A phenylalanine set among lysines and arginines marks the binding site on this target, a c-type cytochrome from Xanthomonadales.

Target sequence: MTTVPARRPAAKATEKSMKANRLFGPLVLAALSSTFLGVASGASAQAGSTPADPVAQVEERKANFKTLGRAMNTLDTFVKGEGGTAEDARAAAATLAETGRRIGDWWPEGTAVGVGDSEAKPEIWTNKAEFLALQKRFEATLPGLVQAAATGDRARIGAALNAVGRECGACHDSYKLD

Starting minibinder, 77 residues: MTRSELIDALREILRRAGDRKAERELDERFGNDDDDEEDYRYWYAAFALDEWIEEVDLSSSVRREAKRLTRKQVKFL

Here is the predicted structure of the unmutated complex.
Amino acid sequence: MTTVPARRPAAKATEKSMKANRLFGPLVLAALSSTFLGVASGASAQAGSTPADPVAQVEERKANFKTLGRAMNTLDTFVKGEGGTAEDARAAAATLAETGRRIGDWWPEGTAVGVGDSEAKPEIWTNKAEFLALQKRFEATLPGLVQAAATGDRARIGAALNAVGRECGACHDSYKLD
Amino acid sequence: MTRSELIDALREILRRAGDRKAERELDERFGNDDDDEEDYRYWYAAFALDEWIEEVDLSSSVRREAKRLTRKQVKFL
């Protein structure tokens, strides 16, 4: 009766290497291009500035949702006992919370459905008080997830993820295109 | 699509391609449950499957077909 499928990880060194190479390669290349950008309007300036490419803003929102989802996958794998360490779960919860705390920044005007691959209903912008309320409910689940992950207790982490998921559903029901 | 409908559709893509190994892996990782909205997995199922499709060993054509299915369902973007 042991724990765990000690094997799960097998993502063998070779496969890990392959994935690392993929990630590593882009990192190496990135040194060349974008950073320089003076264009880099400094990410920090982006709030309120008008760098005005709404398709790029939609892509950034999508990337943020992907970060949330990958953190949830890491937590899910740990909760199921299928891989990862308690430290991995803590880091994933922190990533989810850090990224999710900024969710209010992901909705610049002019990024509703019809712009790029956006699936966001216009009601996000016309019903801002209601959207803000759902945003705040989602954000309120994040400290509990971080606290649960700090315990390393899989059942507590799963319960905290369920709270997060309920707020994802509430927002989906109101503001995502069907 | 519900979670179970999405998983069934993906299983059928794999079955038609004859990829029994991927079909078994799908069932081992995703292949149980009712559509239980109390479980957090229900709310991100399309994303989880979309990510899994990149991890699993599939032919290029099967991966493309599977991605078309999951991309339609990943609607936070």

All structures and binding outcomes here are computed, not measured. The binder's third helix lies against target helices bearing Met72 and Arg166, while its tail reaches that phenylalanine, target Phe65. Substitutions are always in the binder, and each trial modifies the reference, the best design so far.

## Trial 1

Q: Is predicted binding preserved, improved or reduced following Ala9 to Glu and Lys75 to Arg?

A: Preserved. Arg75 adds a salt bridge to target Glu119 and hydrogen bonds to target Lys176 and Asp178, without evident benefit. Position 9 makes no steady contact. The starting design remains the reference.

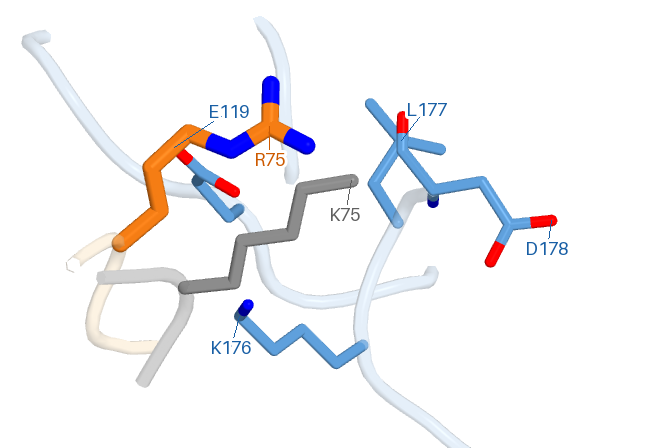
Lys75 to Arg near target Glu119 and Lys176, with the old side chain gray, the new orange and target residues blue. Only one of the repeated predictions is pictured each time, with dashes for its possible hydrogen bonds; some don't hold up in repeat predictions, and the text doesn't count them.

## Trial 2

Q: With Glu38 to Arg and Lys75 to Arg, is modelled binding better, worse or the same?

A: About the same. Position 38 gives up its salt bridge to target Arg166, and Arg75 only grazes target Lys176. That bridge seems dispensable here. The reference stands.

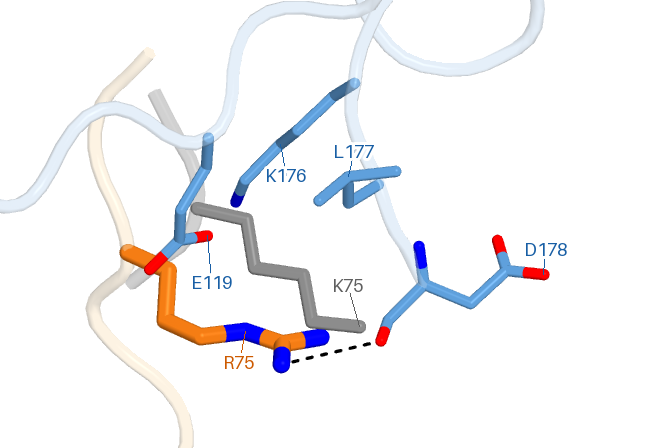
Lys75 to Arg beside target Glu119, Lys176 and Asp178.

## Trial 3

Q: Is combining Asp33 to Ala, Tyr40 to Trp, Phe76 to Ala and Leu77 to Ala a predicted upgrade?

A: No, a large downgrade, with no reliable placement of the binder. Phe76 and Leu77 cover target Phe65 in the reference, so shortening both may remove a hydrophobic anchor.

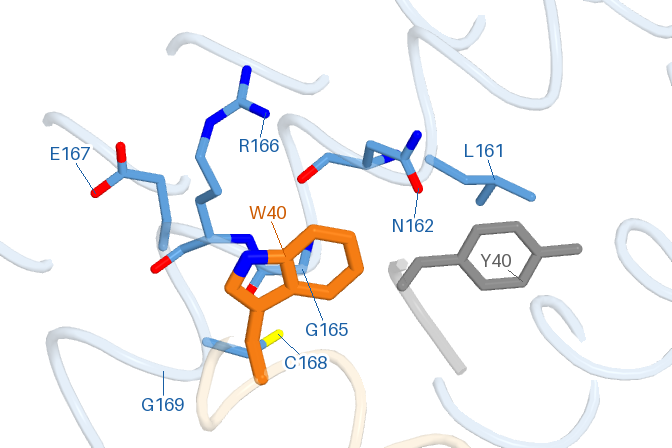
Tyr40 to Trp, overlaid on the earlier pose, near target Leu161 and Asn162.

## Trial 4

Q: How does computed binding fare following Tyr40 to Phe, Arg41 to Val, Glu51 to Ser and Phe76 to Tyr?

A: It is greatly reduced, and the pose is uncertain. The new side chains cannot reproduce the bonds from Tyr40 and Arg41 to target Asp76, or Glu51's bridge to target Arg70, a plausible combined cost.

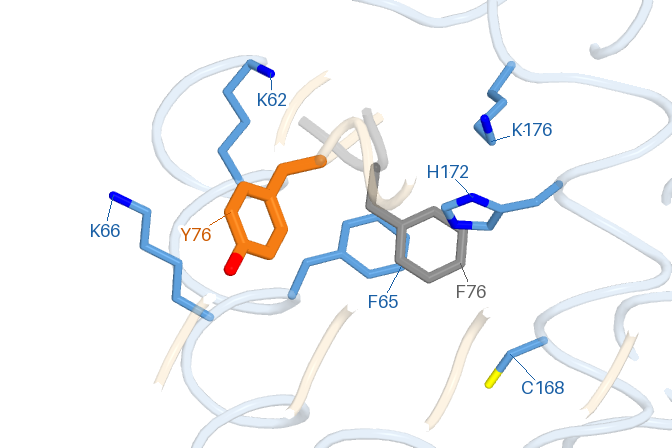
Phe76 to Tyr near target Lys62, Phe65 and Lys66.

## Trial 5

Q: Do Asp34 to Tyr and Ala48 to Leu make predicted binding better, worse or the same?

A: Worse. Neither original residue steadily touches the target, and the variant cannot be placed confidently, so contacts leave this unexplained.

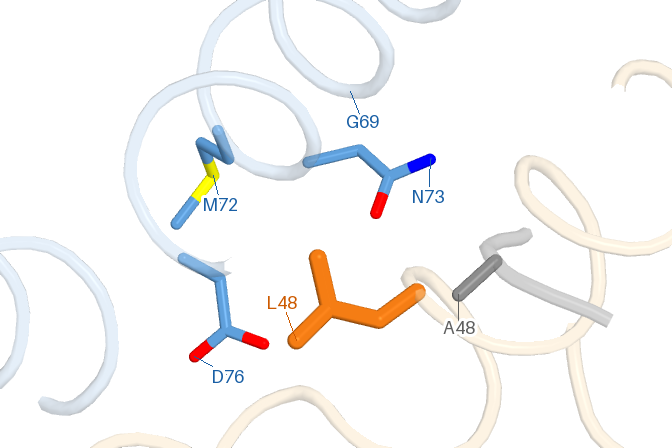
Ala48 to Leu near target Met72 and Asn73.

## Trial 6

Q: Is Glu28 to Arg with Phe76 to Ala an expected upgrade?

A: No, a downgrade, with no dependable pose. Glu28 has no steady target partner, making the loss of Phe76's ring against target Phe65 the likelier cause.

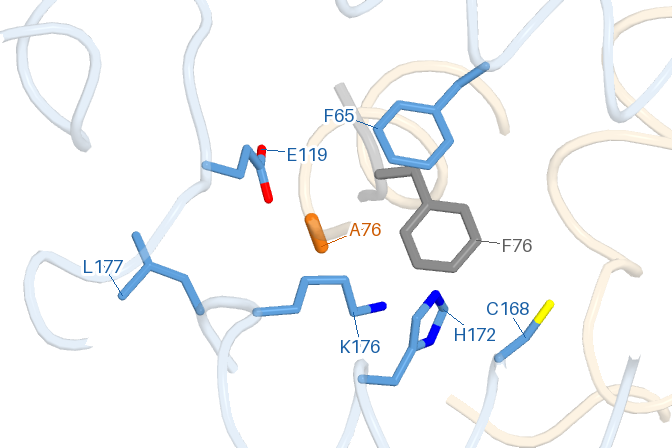
Phe76 to Ala, overlaid on the earlier pose, near target Phe65.

## Trial 7

Q: Is modelled binding preserved, improved or reduced following Tyr40 to Gln and Phe76 to Glu?

A: Sharply reduced, and the binder's placement is unclear. Polar side chains probably make poor replacements for rings resting on hydrophobic target residues Met72, Leu161 and Phe65.

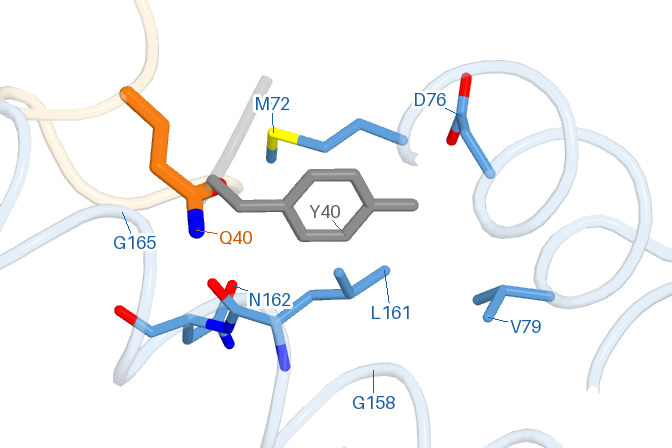
Tyr40 to Gln, overlaid on the earlier pose, near target Met72 and Leu161.

## Trial 8

Q: With Tyr44 to His and Glu55 to Pro, is computed binding better, worse or the same?

A: Far worse, without a trustworthy pose. Histidine may miss Tyr44's hydrogen bonds to target Asn73 and Asp76, and proline may disrupt the binder's third helix.

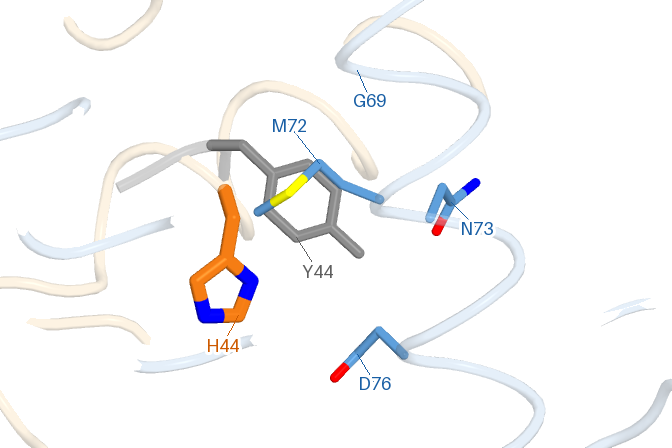
Tyr44 to His near target Asn73 and Asp76.

## Trial 9

Q: Is Tyr40 to Trp with Tyr44 to Leu a predicted upgrade?

A: Yes, and it becomes the reference. The binder shifts, and both tyrosines' hydrogen bonds disappear. Trp40 retains target Met72, Leu161 and Asn162 while extending to Gly165 and Arg166. Leu44 fits against target Gly69, Met72, Asn73 and Asp76. Better packing may outweigh the lost bonds, though neither substitution is tested alone.

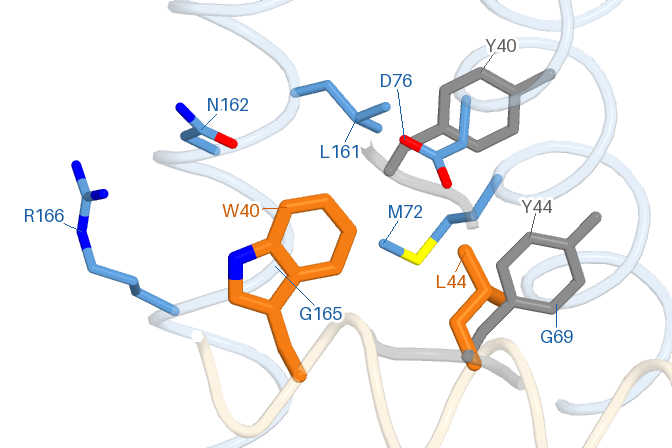
Tyr40 to Trp and Tyr44 to Leu near target Met72, with the old binder overlaid on the new pose.

## Trial 10

Q: What happens to expected binding following Asp34 to Lys, Asp36 to Gln, Arg41 to Gln and Leu44 to Trp?

A: It is reduced. Positions 36 and 41 lose salt bridges to target Lys80 and Asp76, respectively. Bulky Trp44 reaches target Phe65 but leaves Asp76, apparently without compensating.

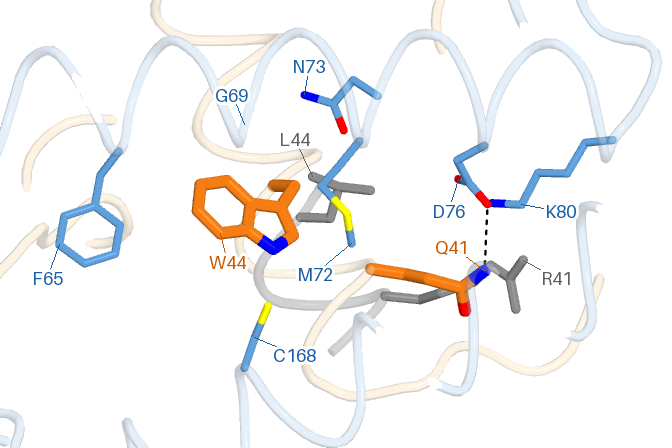
Leu44 to Trp and Arg41 to Gln near target Phe65 and Asp76.

## Trial 11

Q: Do Phe47 to Tyr and Lys75 to Tyr make modelled binding better, worse or the same?

A: Worse. In a shifted pose, Tyr47 adds contact with target Asn73, while position 75 leaves target His172 and Lys176 for Lys66. Losing that tail attachment may be the cost.

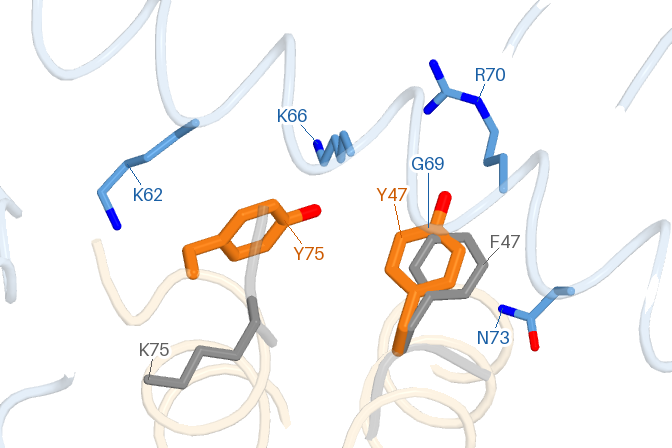
Lys75 to Tyr and Phe47 to Tyr near target Lys66, with the old binder overlaid on the new pose.

## Trial 12

Q: Is combining Arg41 to Tyr, Leu44 to Met, Ala48 to Ile and Phe76 to Leu a computed upgrade?

A: No, a downgrade. Tyr41 replaces the salt bridge to target Asp76 with a hydrogen bond, Met44 loses target Gly69 and Asp76, and Leu76 loses target Phe65. Their individual effects cannot be separated.

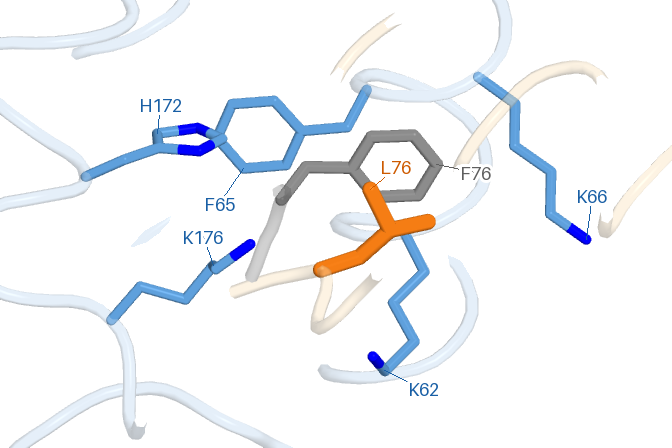
Phe76 to Leu near target Lys62, Phe65 and Lys66.

## Trial 13

Q: Is predicted binding preserved, improved or reduced following Asn32 to Arg, Arg41 to Lys, Tyr42 to Arg and Lys75 to Arg?

A: Improved, and all four carry forward. Arg32 forms a salt bridge with target Glu82, and Arg75 pairs with target Glu119 while hydrogen bonding to the nearby loop. Lys41 loses the bridge to target Asp76, and Arg42 has no steady contact. The new charge pairs may help, but Arg75 brings no evident gain in trials 1 and 2.

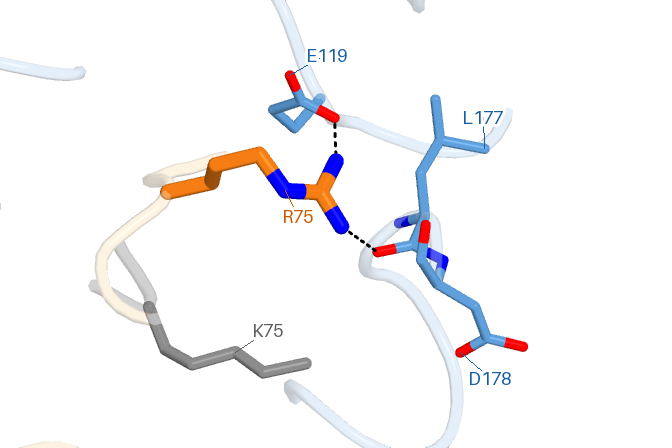
Lys75 to Arg near target Glu119 and Asp178, with the old binder overlaid on the new pose.

## Trial 14

Q: With Phe47 to Ile and Phe76 to Ser, is expected binding better, worse or the same?

A: Worse. The binder moves, Ile47 loses target Lys66 and Arg70, and Ser76 loses target Lys62 and Lys66. The rings probably cover the hydrocarbon stems of these basic residues more effectively.

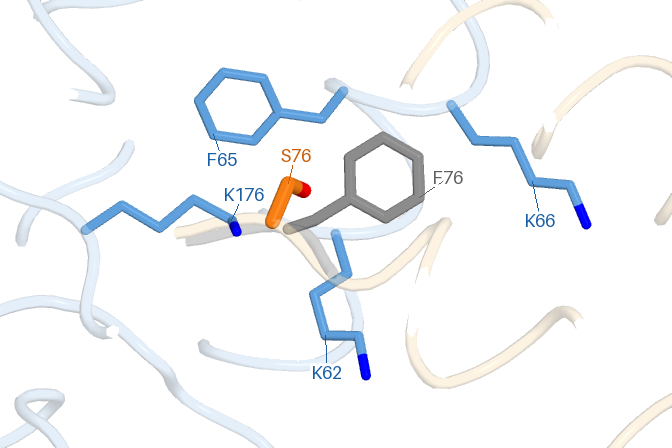
Phe76 to Ser near target Lys62, Phe65 and Lys66.

## Trial 15

Q: Is combining Ile7 to Val, Glu54 to Asp, Lys67 to Leu and Phe76 to Leu a modelled upgrade?

A: Yes, and all four enter the reference. Of these, only Leu76 touches the target, keeping target Lys62 and Lys66 but releasing Phe65. Contacts do not explain the gain, and Leu76 also appears in trial 12's downgrade.

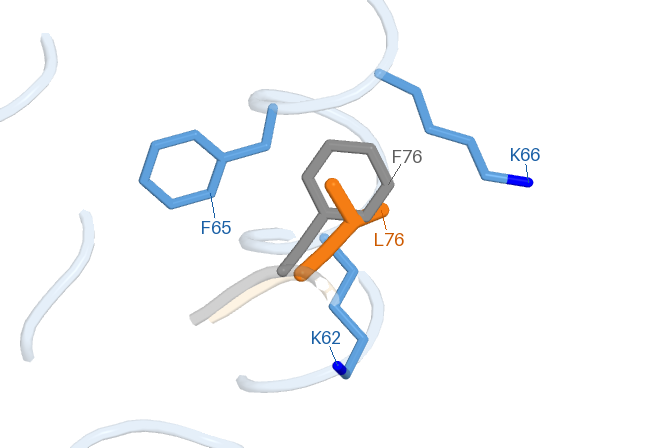
Phe76 to Leu beside target Lys62, Phe65 and Lys66.

## Trial 16

Q: How does computed binding fare following Glu38 to Ala, Lys41 to Arg, Leu44 to Asn and Ala48 to Asp?

A: It is greatly reduced. Arg41 regains the bridge to target Asp76, but Ala38 loses target Arg166, and polar Asn44 keeps only target Asn73, which Asp48 merely brushes. Losing leucine's packing against target Met72 plausibly contributes.

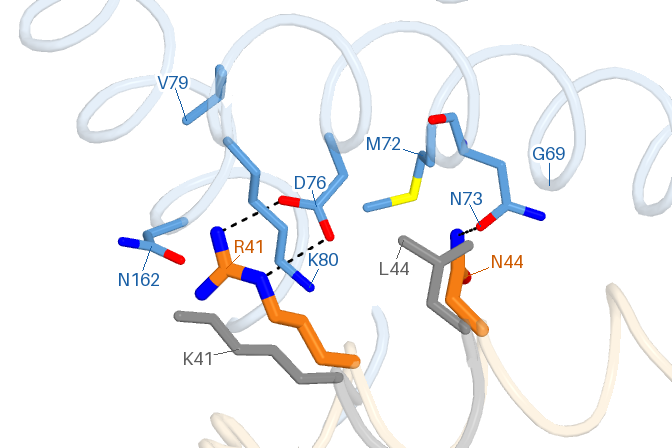
Leu44 to Asn and Lys41 to Arg near target Met72, Asn73 and Asp76.

## Trial 17

Q: With Glu38 to Lys, Glu51 to Met, Leu76 to Val and Leu77 to Tyr, is predicted binding better, worse or the same?

A: Worse. Val76 touches target Phe65, and Tyr77 adds target Ile124, His172 and Tyr175. However, the salt bridges to target Arg166 and Arg70 vanish, which may outweigh the extra packing.

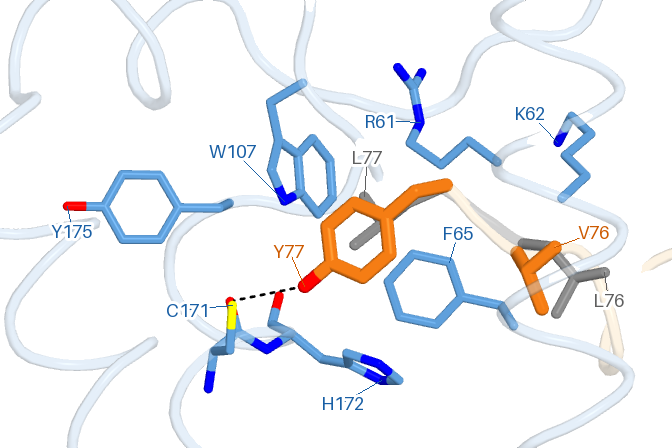
Leu77 to Tyr and Leu76 to Val near target Phe65, Trp107 and His172.

## What the predictions favor

The best design comes from trial 15 and also carries the substitutions of trials 9 and 13. Its predicted binding is far better than the starting design's, with a confidently modelled interface.

Final sequence: MTRSELVDALREILRRAGDRKAERELDERFGRDDDDEEDWKRWLAAFALDEWIDEVDLSSSVRREALRLTRKQVRLL

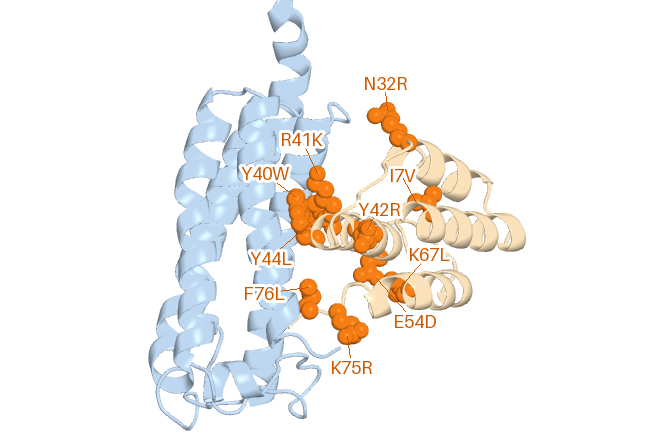
The final complex, with the target pale blue, the binder pale orange and side chains that differ from the start as orange spheres.

The predictions favor a hydrophobic face on the binder's third helix: a broad ring, Trp40, against target Met72 and Leu161, aliphatic Leu44 beside it, and aromatic Phe47 across target Lys66 and Arg70. In the tail they favor nonpolar Leu76 along target Lys62 and Lys66, and Leu77 against target Phe65 and Trp107. Complementary charges surround this core, with binder Arg32 and Arg75 near target Glu82 and Glu119, and binder Asp34, Glu38 and Glu51 pairing with target Lys80, Arg166 and Arg70.

Because the substitutions come in groups, each preference is an inference. The predictions argue against small or polar replacements at binder positions 40, 44 and 76, proline in the third helix, and giving up several salt bridges without replacing them.